The target was a putative tail fiber protein from Enterobacteriaceae with a gp53-like C-terminal domain, and the sequence used may represent just one domain.

Target sequence: MQLGKNGWSCNPRTGLIEQWGQGGALGNDGSRYESFPHYMTAAFSATVTAINMPKNGVRGGDMGAYNLSSSGMLVTNDDYPVEGYYWRVIGYTPTC

The binder was a 112-residue nanobody, numbered sequentially rather than by an antibody scheme.

Starting sequence: EVQLVESGGGLVQAGGSLRLSCVASGITLGKNLNAWYRQPPGNERDWVATIHKKNANYADSVKGRFTVSRDNAKNTLYLQMNSLEPEDTATYYCWDVRYEIWGQGTLVTVSS

Computed backbone of the complex, before any changes:
Amino acid sequence: MQLGKNGWSCNPRTGLIEQWGQGGALGNDGSRYESFPHYMTAAFSATVTAINMPKNGVRGGDMGAYNLSSSGMLVTNDDYPVEGYYWRVIGYTPTC
Amino acid sequence: EVQLVESGGGLVQAGGSLRLSCVASGITLGKNLNAWYRQPPGNERDWVATIHKKNANYADSVKGRFTVSRDNAKNTLYLQMNSLEPEDTATYYCWDVRYEIWGQGTLVTVSS
């Protein structure tokens, strides 16, 4: 396993793996491909959470994760910039 | 029927250039998110470039050599590939986010 701001952890009995990381800022309508740090043969679900929500009504970008695969995903924001984001994926690996 | 059709692939020597096209039918590309991916022989499909509205982003391995663009009048996505290297050998695919569809691919072979 690798514990830190970017990392992964898996259960060697089942092969269930969680991976996570932080991405930097994206401008208007930006995108970035996020590569997963550990080998997987299947990805089940991913989430991306923007770092951008000032309480005073300034809009941040809406984020999405697309083309989820065993090795990565396309992270995008729409309209307004984001200051960064957290991402997380769950999947299966035979190499825990 | 919704289709993406890639073309413009071929055999080229290292250092050369190619321009790939992806013509959409049954959908309008417009300002949507579109991408180029490539699949090297025997490997997984890798992200190459994204265009979202007017903003383009690139994989580190192709920055400065490849340019993605879109001509909405022709409903066509382009990939201009310069300074090609043998490692760029792959089948290139275009992709559209709203319909989550792929084209059939166009083969690019870069010889040393």

The site comprised the target's strand residues D29, G30, S31, Y33, Y66, L74, T76 and D78, with N28, N67 and S69 to S71 in loops. At the start, the binder's CDR2 faced D29, S31 and D78, its CDR1 lay against L74 and T76, and its CDR3 met Y66 and N67, with framework residues adding further contacts. All structures and outcomes here were computed, and none was measured experimentally. Each trial edited the best design so far, called the baseline.

Under N34L in CDR1 and H52K in CDR2, predicted binding was better. Position 34 had no stable target contact in either form. H52 had hydrogen-bonded to the target's D78, whereas K52 formed a salt bridge with it and hydrogen-bonded to T76 and the N77 backbone. A flexible cation plausibly suited this acidic patch, although the edits were not separated. Both were carried forward.

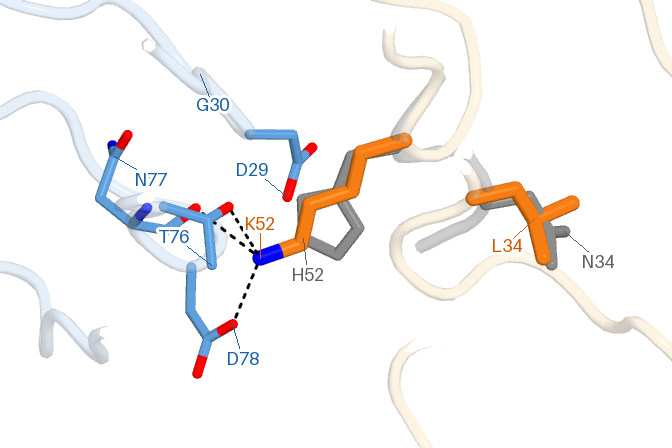
H52K, made with N34L, is shown near D29, T76, N77 and D78, with old side chains gray, new ones orange and target residues blue. Each close-up shows one of several predicted models, with close polar atoms joined by dashes; the text goes by what most predictions agree on, which may be fewer bonds.

The variant with N57K in CDR2 and E100Y in CDR3 was predicted to bind far worse than the baseline. N57 had hydrogen-bonded to the target's S31, while E100 had made no lasting contact. No reliable complex emerged to show which edit was responsible.

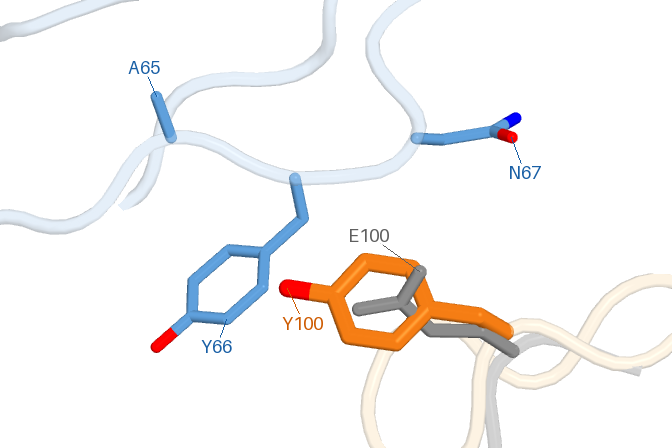
E100Y is shown near A65, Y66 and N67, with the variant laid onto the earlier pose.

K52H with N57D made for a much weaker predicted binder. Histidine exchanged the salt bridge to the target's D78 for a hydrogen bond, and D57 only grazed S31. Removing a positive charge while adding a negative one probably suited this acidic surface poorly.

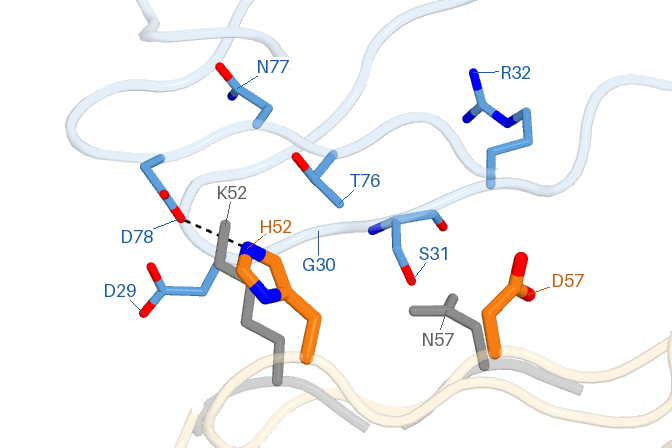
K52H and N57D are shown beside D29, S31, T76 and D78.

Under N55G in CDR2 and W95F in CDR3, computed binding was far worse. N55 had hydrogen-bonded to the target's backbone at N28 and D29, and W95 had rested against N67 and L74. Glycine removed a side chain and phenylalanine shrank another, but no dependable pose was available to show the consequences.

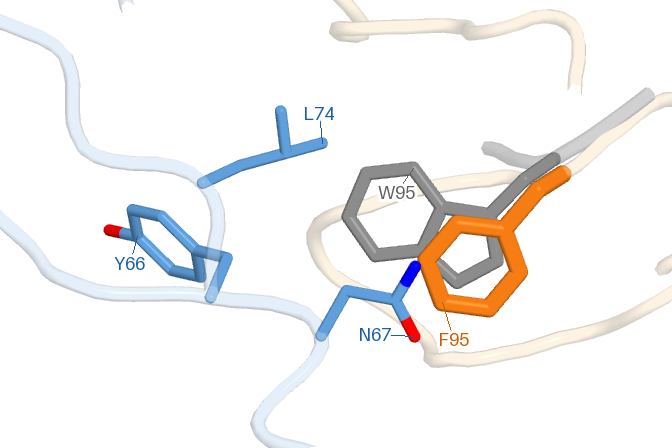
W95F is shown near Y66, N67 and L74, with the variant laid onto the earlier pose.

The N55A and N57H variant was judged far worse in predicted binding. Alanine could not keep the hydrogen bonds to the target's backbone and scarcely reached D29. H57 lay against G30 and S31 without the former hydrogen bond. The loss of these polar anchors may have loosened CDR2.

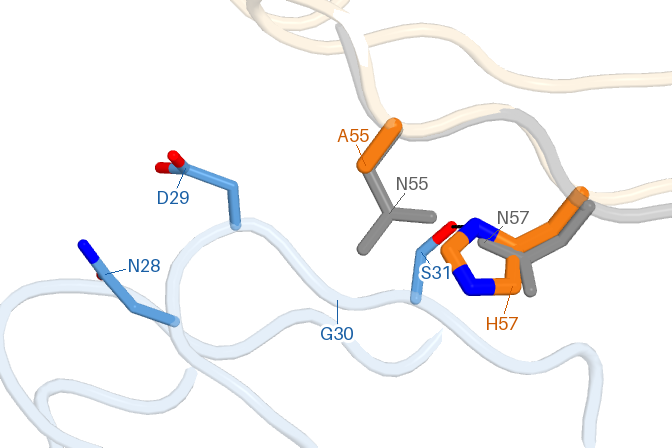
N55A and N57H are shown beside N28, D29, G30 and S31.

K52Y with Y58D, both in CDR2, made for a worse predicted binder. Tyrosine covered the target's D29, G30, S31 and T76 but lacked lysine's salt bridge and hydrogen bonds, suggesting that packing was a poor substitute. Position 58 made no persistent contact before or after.

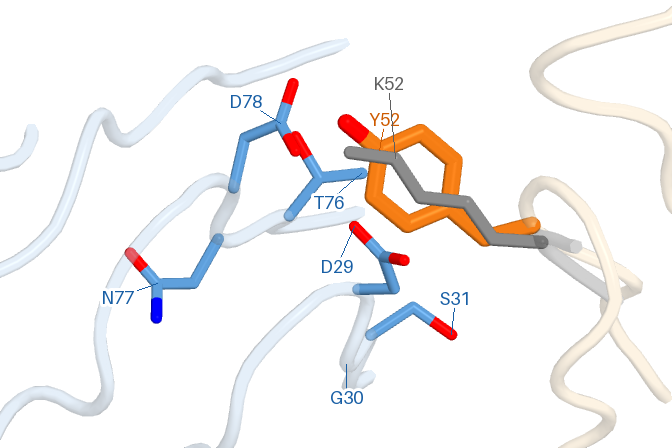
K52Y is shown near D29, G30, S31, T76 and D78.

Under K52R and the CDR3 edit V97L, modelled binding was far worse. Arginine kept the charge but hydrogen-bonded to the target's D29 backbone instead of pairing with D78. L97 added contact with T76 to valine's packing on Y66. Side-chain geometry at 52 may therefore have mattered as well as charge.

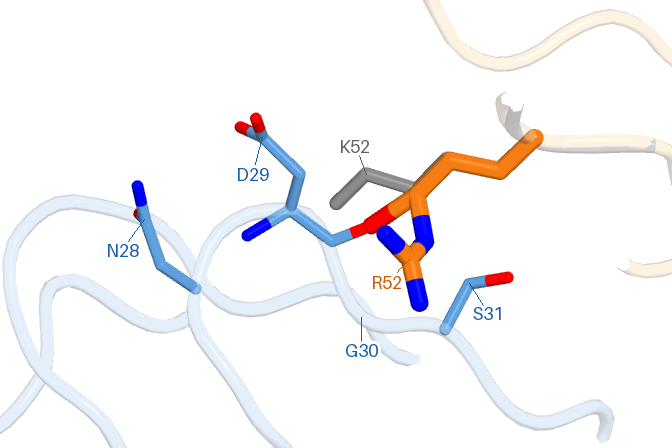
K52R is shown near N28, D29, G30 and S31, with the old binder laid onto the new pose.

The variant combining A35I in CDR1 with W95F was predicted to bind far worse. A35 had only brushed the target's L74, which W95 also contacted. The complex could not be modelled with confidence, as with the earlier W95F variant, casting suspicion on that shared edit without isolating it.

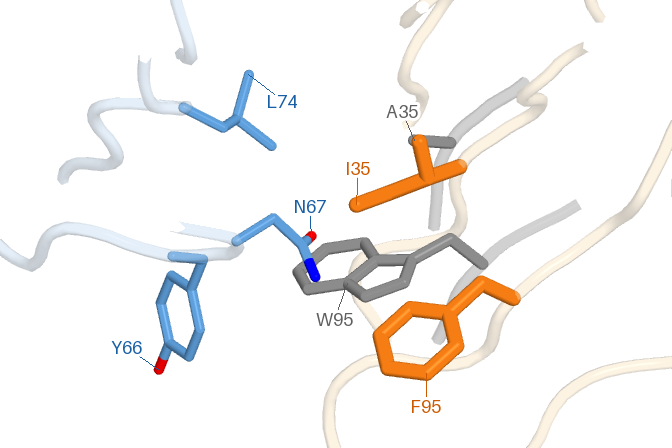
W95F and A35I are shown near Y66, N67 and L74.

E100Q alone made for a worse predicted binder. Neither side chain held a steady target contact, so local interactions did not explain the result. Elsewhere, hydrogen bonds from K52 to the target's T76 and from N55 to its D29 backbone disappeared, while others formed to N67 and S70.

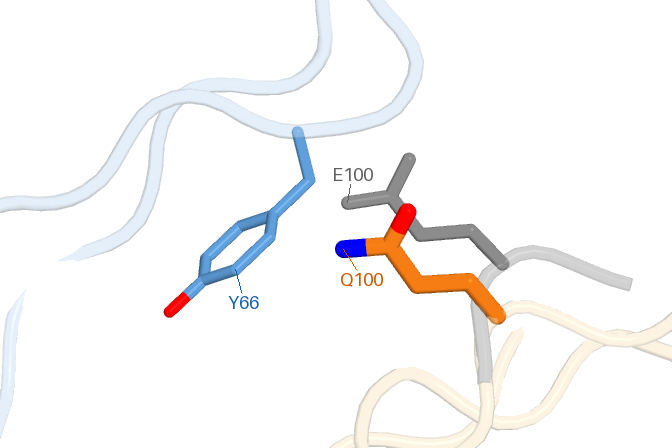
E100Q is shown near Y66.

Under N57Q, predicted binding was far worse. Glutamine retained the amide but lost the hydrogen bond to the target's S31, and K52 lost its bonds to T76 and N77. The extra methylene apparently fitted poorly here.

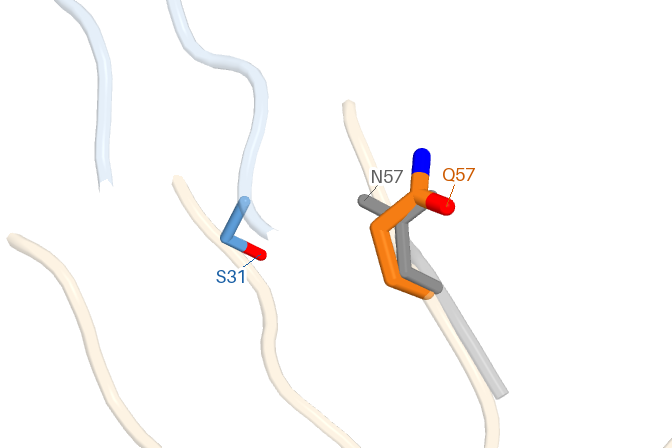
N57Q is shown beside S31.

The variant with K52Q and A56I, both in CDR2, was judged far worse in computed binding and gave no trustworthy pose. A56 had made no stable contact. Neutral glutamine could not reproduce lysine's salt bridge to the target's D78, although added bulk at 56 may also have contributed.

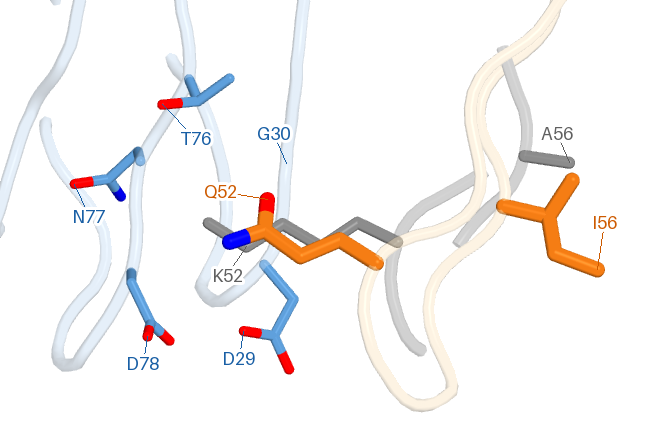
K52Q and A56I are shown near D29, T76, N77 and D78.

T50E with N57T, again in CDR2, made for a much poorer predicted binder. Both original residues had hydrogen-bonded to the target's S31, and T50 had also touched L74. A carboxylate near that leucine may have been unfavorable, but the pose was too uncertain to tell.

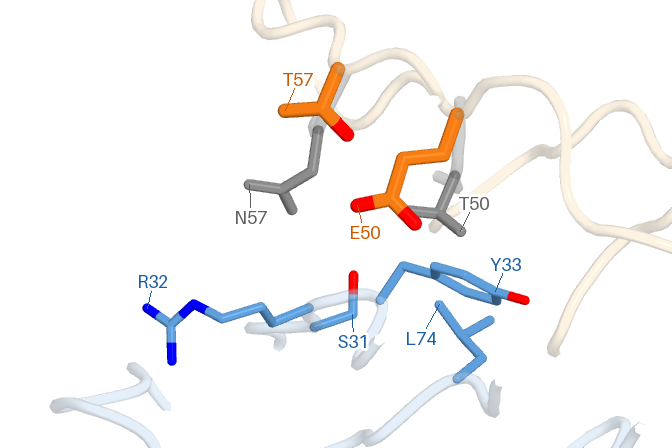
T50E and N57T are shown near S31, R32, Y33 and L74.

Under W95R, modelled binding was far worse. Arginine still met the target's N67 but no longer reached L74, and K52 lost two hydrogen bonds. The broad indole ring probably provided packing that a slender, charged side chain could not.

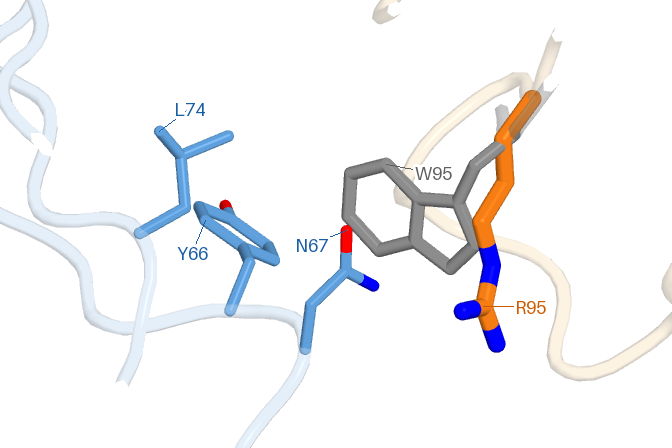
W95R is shown near Y66, N67 and L74.

The V97R variant was predicted to bind better. Valine had touched only the target's Y66. Arginine kept that contact, packed against and hydrogen-bonded to T76, and formed a salt bridge with D78. K52 lost its bond to T76 but gained a salt bridge with D29. Arginine's reach and charge appeared to connect the aromatic and acidic parts of the site, and this variant became the baseline.

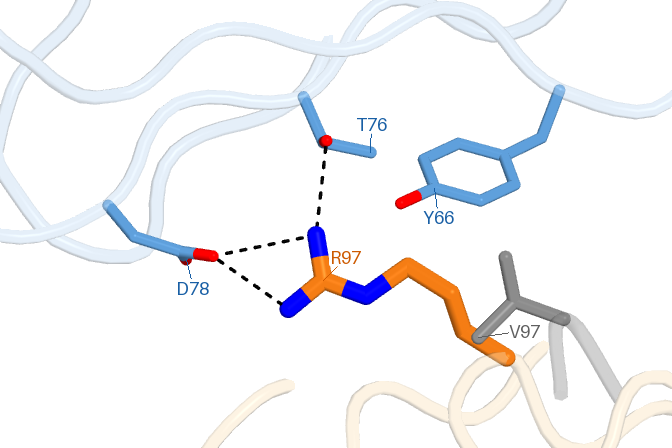
V97R is shown beside Y66, T76 and D78.

K53N in CDR2 with E100Q made for a better predicted binder. N53 replaced a salt bridge to the target's D29 with a hydrogen bond, while Q100 now lay against Y66. With K52 and R97 already engaging the aspartates, another cation may have been unnecessary. E100Q had been unfavorable on the previous baseline, so either its effect depended on context or K53N outweighed it. Both edits were retained.

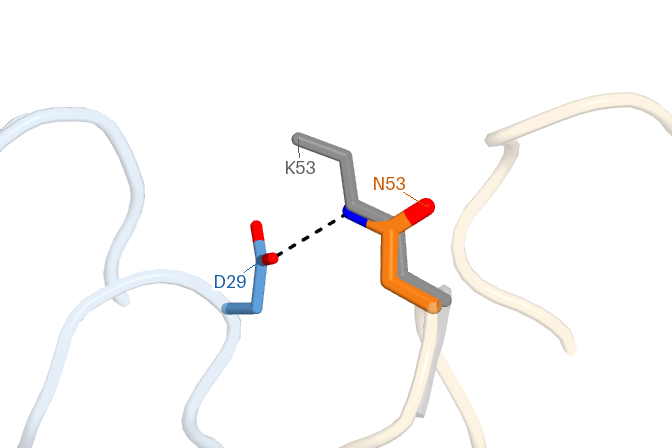
K53N is shown beside D29.

Under N57P and Q100S, predicted binding was essentially unaffected, and the baseline was kept. Proline packed against the target's S31 in place of the hydrogen bond, and serine lost the contact with Y66. Neither original interaction seemed indispensable here, perhaps because the compact proline ring offered an alternative fit.

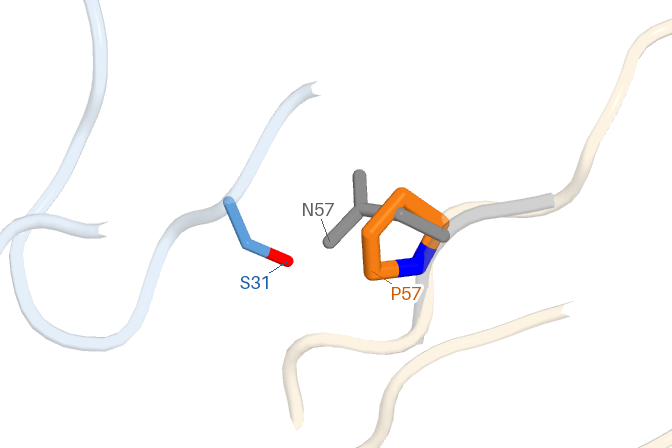
N57P is shown beside S31.

The N53K and W95L variant was judged far worse in predicted binding, with no credible pose. N53 had hydrogen-bonded to the target's D29, and W95 had packed against Y66 and N67. Since earlier baselines had accommodated K53, loss of the large aromatic ring was the likelier cause.

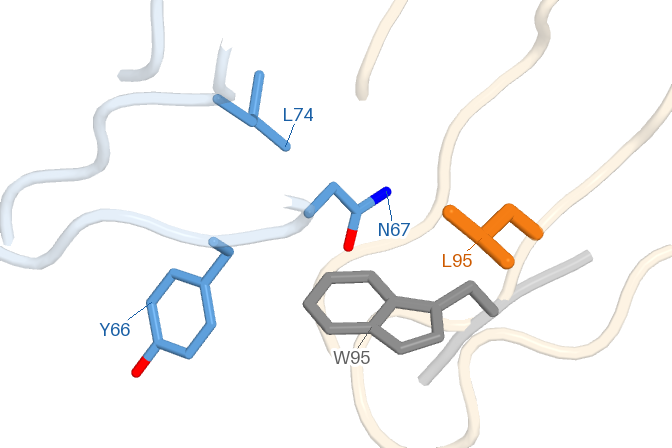
W95L is shown near Y66, N67 and L74.

L33F in CDR1 with T50D made for a far weaker predicted binder. Phenylalanine extended leucine's contact with the target's T76 to S31 and L74, and D50 hydrogen-bonded to S31, where threonine had packed. However, R97 lost its salt bridge to D78. Added bulk or negative charge may have disturbed that pairing.

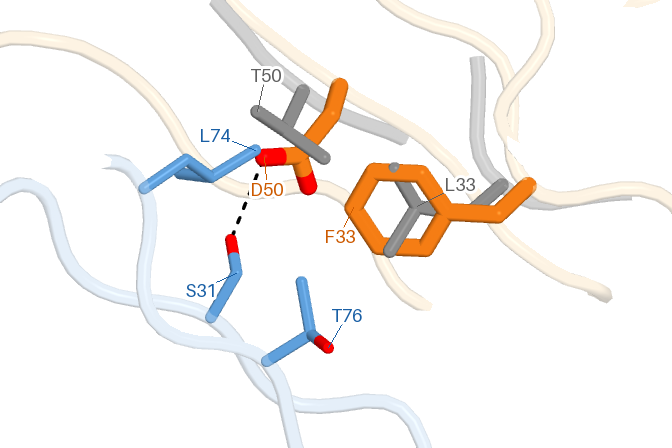
L33F and T50D are shown near S31, L74 and T76.

The best design overall carried N34L, H52K, K53N, V97R and E100Q. It was predicted to bind far better than the starting nanobody, and its interface was modelled with confidence.

Final sequence: EVQLVESGGGLVQAGGSLRLSCVASGITLGKNLLAWYRQPPGNERDWVATIKNKNANYADSVKGRFTVSRDNAKNTLYLQMNSLEPEDTATYYCWDRRYQIWGQGTLVTVSS

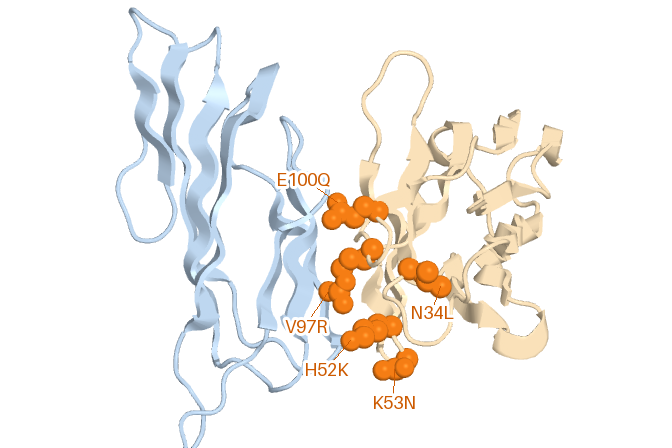
The final complex is shown with the target pale blue, the binder pale orange and side chains that differ from the start as orange spheres.

The predictions favored a binder that met the target's D29 and D78 with well-placed cations: lysine at 52, and arginine at 97, which also lay across Y66 and T76. They favored tryptophan at 95 against Y66 and N67, and asparagines at 53 and 55 to hydrogen-bond with D29 and its backbone. Near the target's S31, threonine at 50 and asparagine at 57 were retained, with proline at 57 tolerated in one pairing. The binder's L33 covered T76, while its framework supplied W47 against the target's Y33 and L74, Y37 and W102 against N67, and E44 against S70. The predictions disfavored glutamine at 57 and arginine at 95. Less certainly, because the edits came in pairs, they argued against smaller residues at 55 or 95, acidic residues at 50 or 57, and replacing K52, even with arginine.